Engineer: What does the starting design look like, and how does it sit on its target, a DUF7736 domain-containing protein?

Target: MTKLNQQQCIILTGFTGILHGEFEWFHTDLETRLGREVQTSELGYPEFMEQCKALYEEDFNALMPD

Starting antibody Fv, numbered sequentially along each chain: VH: EVQLQESGPGLVQPSQSLSITCTVSGFSRNLLVAHWVRQSPGKGLEWLGVIAAGNIPQYNAAFISRLSISKDNSKSQVFFKMNSLQTNDTAIYFCVRFEYGPDRTHYWGQGTLVTVSA VL: DVLMTQTPLSLPVSLGDQASISCRSSQTLLSDDGNSSLEWYLQKPGQSPKLLIYKASNRYSGVPDRFSGSGSGTDFTLKISRVEAADLGVYYCFQSMGEPLTFGGGTKLEIK

Structure prediction before any mutation:
Amino acid sequence: MTKLNQQQCIILTGFTGILHGEFEWFHTDLETRLGREVQTSELGYPEFMEQCKALYEEDFNALMPD
Amino acid sequence: EVQLQESGPGLVQPSQSLSITCTVSGFSRNLLVAHWVRQSPGKGLEWLGVIAAGNIPQYNAAFISRLSISKDNSKSQVFFKMNSLQTNDTAIYFCVRFEYGPDRTHYWGQGTLVTVSA
Amino acid sequence: DVLMTQTPLSLPVSLGDQASISCRSSQTLLSDDGNSSLEWYLQKPGQSPKLLIYKASNRYSGVPDRFSGSGSGTDFTLKISRVEAADLGVYYCFQSMGEPLTFGGGTKLEIK
């Protein structure tokens, strides 16, 4: 069983809302994907986390088996 | 190596539309997220909008009624369209990639001058 | 919108002088993590802006240590301890905390 790499952890965190790996990996990636800096308090809002899912969905689907 | 390059018309007449293409190369993250910024003598640097991941645009409210940003990931291109140009829209238009990672490297295109003149 | 106000608009100096540029935001740029979402750029004629300082006080890679940023929240300062000819141009502050992302009006650093 192979451990997840950093990029896989980021994608899983953004799509599932469950932290995988280091928070700073995800936080930095999210800011780039969204196009602005993100305060950590925003992650406490369900509506914001649904928006994050959309930002990661394509990459998440690319991880899944055919 | 990441590069962004704008290609636009140069000269536009009042009331016409402006279309600019940003060609992007060297992205290792398989993400085409780009911002548009213009620079004019009267207004300085103005952020116009961004096309985010998931093909989601966000616009400066001052421009939202006449601005459209889109992209084609397969061609590594970002498209900027602005309608109803007037002479005060004369500016250098940049496409920009803001990075928030540890090295904080931002990437700016060279810019393309758009002159709006009768 | 977050308004970014820079002073002065023009700053004439002699080479070797210290220069100081102020930027004030209309809303706090202080993030939950304790950093301020404030960047400084230098734009030389015919070029795109180049990053100097991020998060108010961190020098970008390759930026000489004569550049220093300070401040937090709403009040920020860029200092250049010994101005060189390569430092001439227009300096901008920039905030990335909220949309629209906004720039200051610029400060032109020029020779007396």

Analyst: The complexes are models, so structures and binding outcomes alike are predicted, not measured. The heavy chain lies against target helices at Arg33 and Leu55, and its Tyr100 covers target residues from Glu31 to Glu37. In a target loop, Glu37 meets heavy-chain Arg104 and light-chain Ser37 and Ser96. Light-chain Asp32 hydrogen-bonds along target Gln39 to Ser41.

Engineer: What happens with heavy-chain R29I and I56M plus light-chain S37N?

Analyst: The variant ranks far worse. In the reference, the best design so far, Arg29 in CDR-H1 grazes target Thr32, Ile56 in CDR-H2 rests on target Ala54 and Leu55, and Ser37 in CDR-L1 hydrogen-bonds to target Glu37. The variant has no reliable pose, leaving the cause open.

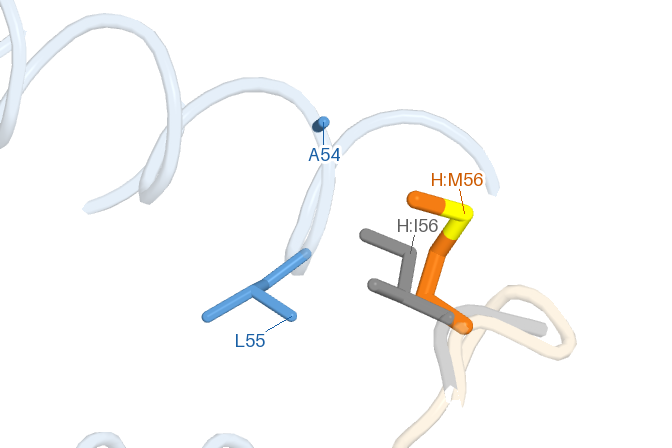
Heavy-chain I56M overlaid on the reference pose, with the old side chain gray, the new orange, and target Ala54 and Leu55 blue. Here and below, any dashes link polar atoms that lie close in one sampled model; only those that persist from model to model count as bonds in the text.

Engineer: And heavy-chain Y100F with light-chain S96D?

Analyst: The pair is predicted to diminish binding. In CDR-H3, Phe100 keeps tyrosine's packing. In CDR-L3, Asp96 keeps a backbone bond to target Glu37 but trades serine's side-chain hydrogen bond for a like charge. Repulsion is plausible, though neither mutation is isolated.

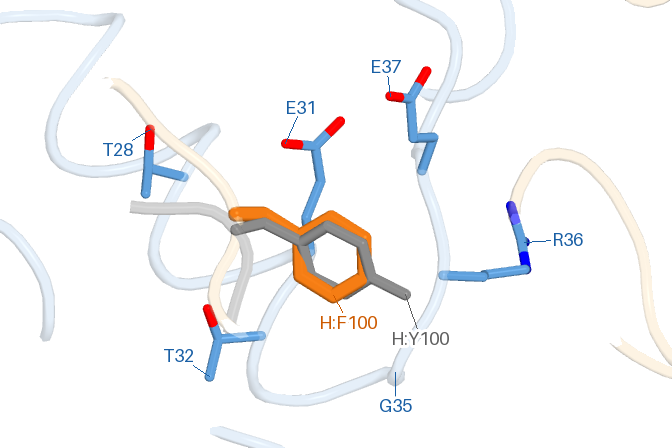
Heavy-chain Y100F among target Glu31, Thr32, Gly35, Arg36 and Glu37.

Engineer: How about heavy-chain R29K alone?

Analyst: It ranks worse. Lysine keeps the charge but loses the faint touch on target Thr32, which hardly explains the result.

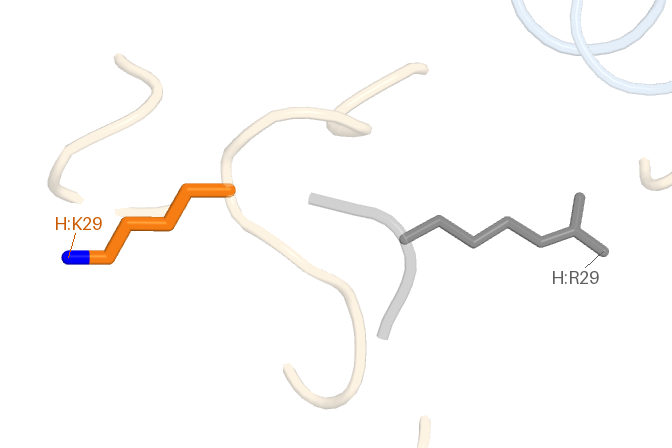
Heavy-chain R29K, with the old binder overlaid on the new pose and no target residue near enough to draw.

Engineer: Heavy-chain L31V and G101E with light-chain L101I?

Analyst: Predicted binding diminishes sharply. Originally, Leu31 in CDR-H1 leans on target Arg33, Gly101 in CDR-H3 skims target Thr28, and Leu101 in CDR-L3 brushes target Gly35 and Arg36. The variant's placement is too uncertain to assign blame.

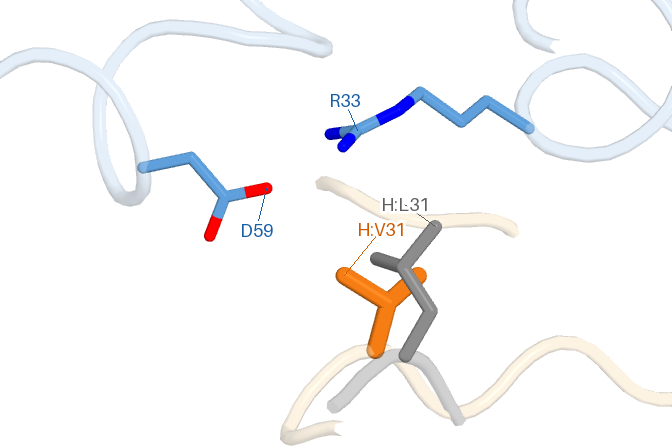
Heavy-chain L31V overlaid on the reference pose near target Arg33 and Asp59.

Engineer: What does heavy-chain G54N do?

Analyst: It is predicted to boost binding and becomes the reference. This CDR-H2 glycine scarcely reaches target Ala54, whereas asparagine packs against target Leu55. Heavy-chain Tyr100 also gains hydrogen bonds to the backbone of target Gly35 and Arg36, while light-chain Ser96 loses its backbone bond to target Glu37. The added side chain may improve the overall seating.

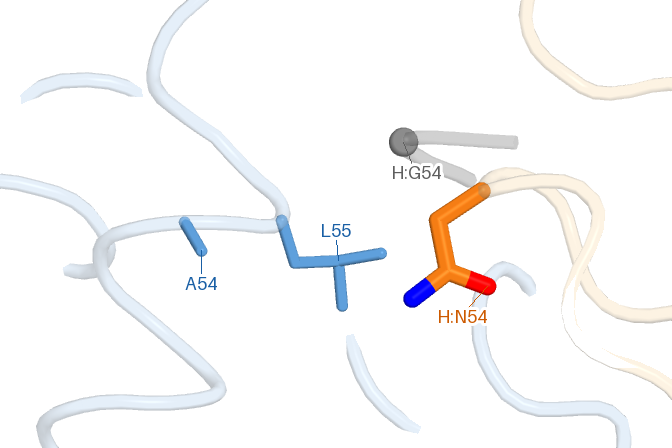
Heavy-chain G54N beside target Ala54 and Leu55.

Engineer: What about heavy-chain L31K, L32F and V33G in CDR-H1?

Analyst: This variant ranks better and is the new reference. Lys31 still packs on target Arg33, despite their like charges, and adds salt bridges to target Glu58 and Asp59. Phe32 meets target Thr32, where leucine has no lasting contact. Gly33 replaces valine's packing on target Arg33 with backbone hydrogen bonds to Thr32 and Arg33, perhaps because losing the side chain allows a closer approach. Heavy-chain Glu99 also gains a hydrogen bond to target Thr32. The credit belongs to the set.

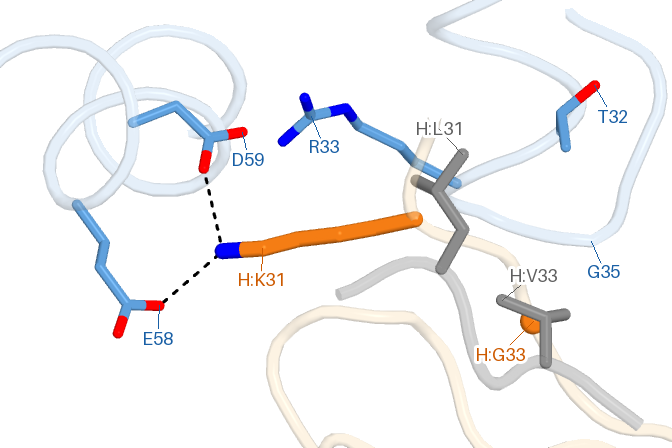
Heavy-chain L31K and V33G with target Thr32, Arg33, Gly35, Glu58 and Asp59.

Engineer: And light-chain S31E, in CDR-L1?

Analyst: It ranks worse. Glutamate packs against target Gln39, which serine only brushes, but it also approaches target Glu37, and repulsion probably outweighs the packing.

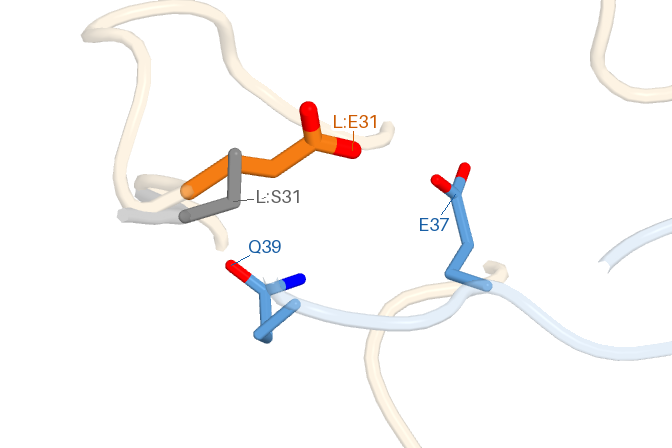
Light-chain S31E near target Glu37 and Gln39.

Engineer: Light-chain S31N instead?

Analyst: Predicted binding is about unchanged, so the reference stays. Asparagine packs on target Gln39 without a charge, which supports repulsion as glutamate's problem and suggests this packing alone adds little.

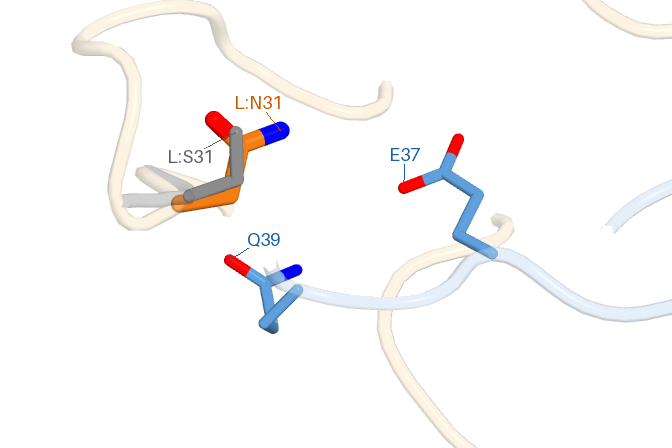
Light-chain S31N near target Glu37 and Gln39.

Engineer: How do light-chain D33F and L101M fare?

Analyst: Together they are predicted to diminish binding. Neither original residue has a stable target contact in the reference. Phe33 in CDR-L1 now reaches target Phe23, His27, Gln39 and Thr40, and Met101 meets target Arg36. The added contacts don't explain the decline.

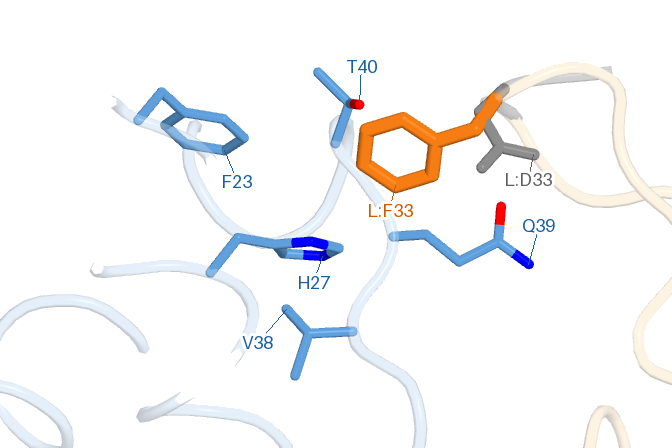
Light-chain D33F with target Phe23, His27, Val38, Gln39 and Thr40.

Engineer: Suppose light-chain S31N comes with heavy-chain A52T?

Analyst: That ranks better, and both mutations enter the reference. Thr52 in CDR-H2 packs on target Leu34, as alanine does, possibly more snugly. Asn31 now hydrogen-bonds to target Glu37 and Gln39 besides packing. Since S31N alone is neutral, the gain appears to need threonine, by itself or in partnership.

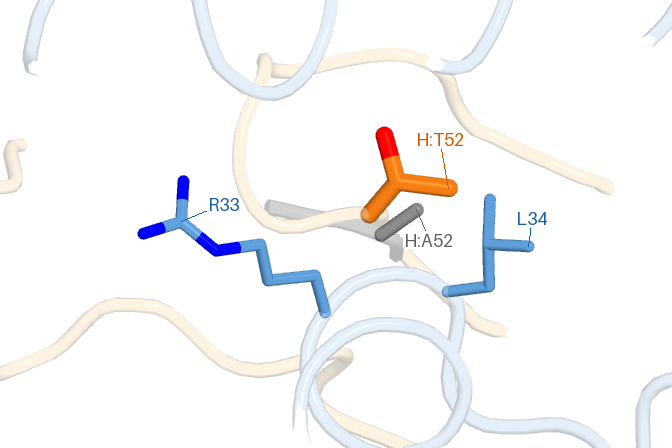
Heavy-chain A52T beside target Arg33 and Leu34.

Engineer: Heavy-chain A53P and E99F with light-chain S96E?

Analyst: The variant ranks far worse and has no dependable pose. In the reference, Ala53 in CDR-H2 bonds backbone to backbone with target Arg33, Glu99 in CDR-H3 bonds to target Thr32, and Ser96 to target Glu37. Proline lacks a backbone NH, phenylalanine lacks a polar group, and Glu96 could repel target Glu37. Any might contribute.

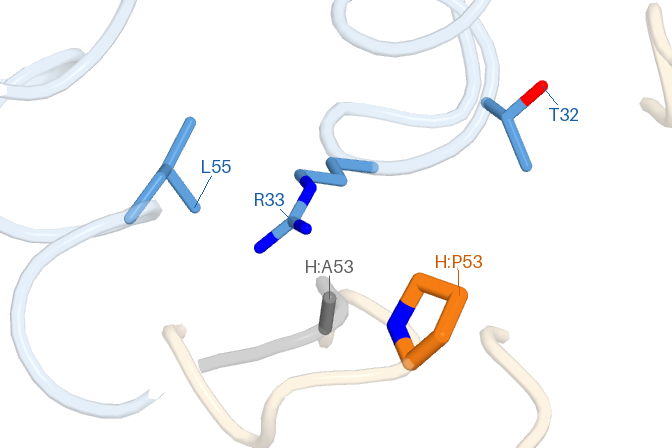
Heavy-chain A53P near target Thr32, Arg33 and Leu55.

Engineer: What about heavy-chain E99T with light-chain D32N?

Analyst: A large drop in binding is predicted. The shorter Thr99 loses the hydrogen bond and packing with target Thr32. In CDR-L1, Asn32 keeps a bond to target Ser41 but gives up aspartate's hold on that residue's backbone and on Gln39. Both sites loosen, and their shares can't be separated.

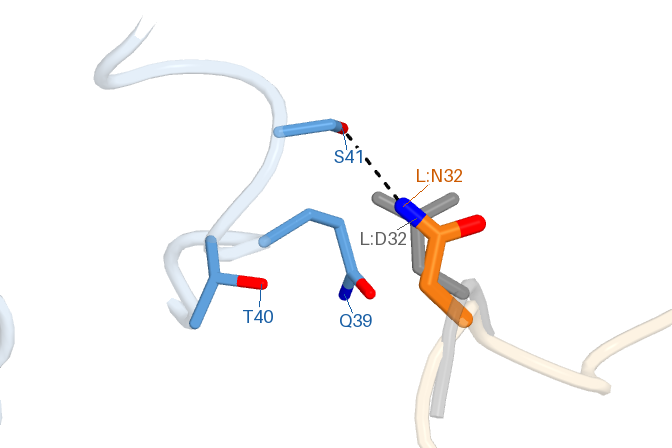
Light-chain D32N beside target Gln39, Thr40 and Ser41.

Engineer: And heavy-chain A53K with light-chain D32N and S37D?

Analyst: This ranks far worse, with no trustworthy pose to inspect. Lys53 could put positive charge by target Arg33, Asp37 could put negative charge by target Glu37, and Asn32 might disturb the bonds to target Gln39 and Ser41. These remain inferences.

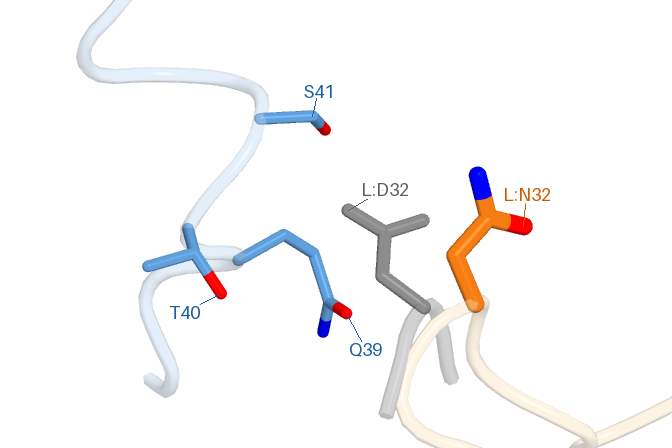
Light-chain D32N overlaid on the reference pose near target Gln39, Thr40 and Ser41.

Engineer: Heavy-chain H35N and E99N with light-chain S37Y?

Analyst: They are predicted to diminish binding greatly. Asn35 in CDR-H1 keeps histidine's bond to the target Gly35 backbone but loses its packing, which heavy-chain Val50 picks up. Asn99 only grazes target Thr32, and Tyr37 rests against target Glu37 without serine's hydrogen bond. Light-chain Asn31 and Asp32 also lose bonds to target Gln39. The combined polar losses probably matter.

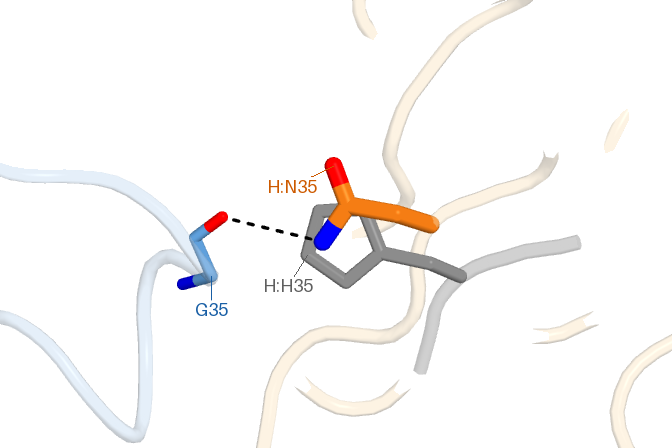
Heavy-chain H35N beside target Gly35.

Engineer: What does light-chain D33F do alone?

Analyst: It ranks about level and isn't kept. Phenylalanine gains packing on target His27 and Thr40, while light-chain Asn31 loses its hold on target Gln39, perhaps an even trade. That casts suspicion on L101M in the earlier pair, although the reference has since changed.

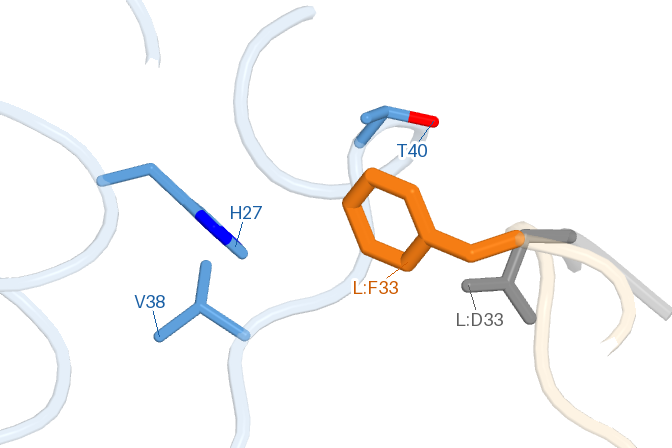
Light-chain D33F with target His27, Val38 and Thr40.

Engineer: And light-chain D32I?

Analyst: Isoleucine ranks worse. It only skims target Gln39 and Ser41, and aspartate's hydrogen bonds disappear. Light-chain Asn31 also loses its bond to target Gln39, and heavy-chain His35 its packing on target Gly35. This site seems to need a polar side chain.

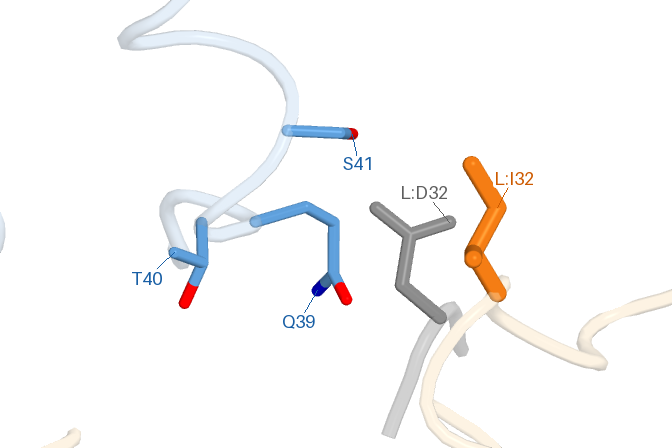
Light-chain D32I beside target Gln39, Thr40 and Ser41.

Engineer: Which design comes out best overall?

Analyst: The one carrying heavy-chain L31K, L32F, V33G, A52T and G54N with light-chain S31N. It ranks far better than the start, and its modelled interface is confident.

Final design: VH: EVQLQESGPGLVQPSQSLSITCTVSGFSRNKFGAHWVRQSPGKGLEWLGVITANNIPQYNAAFISRLSISKDNSKSQVFFKMNSLQTNDTAIYFCVRFEYGPDRTHYWGQGTLVTVSA VL: DVLMTQTPLSLPVSLGDQASISCRSSQTLLNDDGNSSLEWYLQKPGQSPKLLIYKASNRYSGVPDRFSGSGSGTDFTLKISRVEAADLGVYYCFQSMGEPLTFGGGTKLEIK

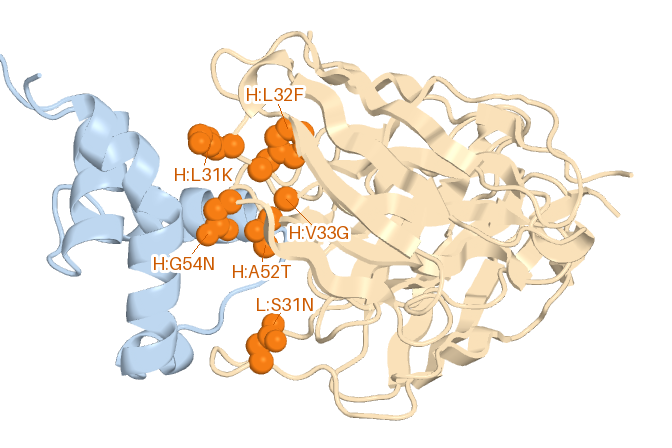
The whole final complex, target pale blue and binder pale orange, with side chains that differ from the start as orange spheres.

Engineer: So what does this target want from a binder?

Analyst: Along its helices, the predictions favor close backbone pairing with target Thr32 and Arg33 through small heavy-chain residues, Gly33 and Ala53. Around them, heavy-chain Phe32, Thr52 and Asn54 supply packing, Glu99 reaches target Thr32, and the positive Arg29 and Lys31 pair with target Asp29 and Glu58.

At the target loop, they favor heavy-chain His35 on Gly35 and aromatic cover from heavy-chain Tyr100. Target Glu37 suits heavy-chain Arg104 and neutral hydrogen-bond donors, namely light-chain Asn31, Ser37 and Ser96. Light-chain Asp32 secures target Gln39 and Ser41.

They disfavor acids near target Glu37, a hydrophobic residue at light-chain 32 and lysine at heavy-chain 29. Replacing heavy-chain Glu99 also looks risky, though that evidence comes only from combined mutations. Extra packing offers little when it displaces existing hydrogen bonds.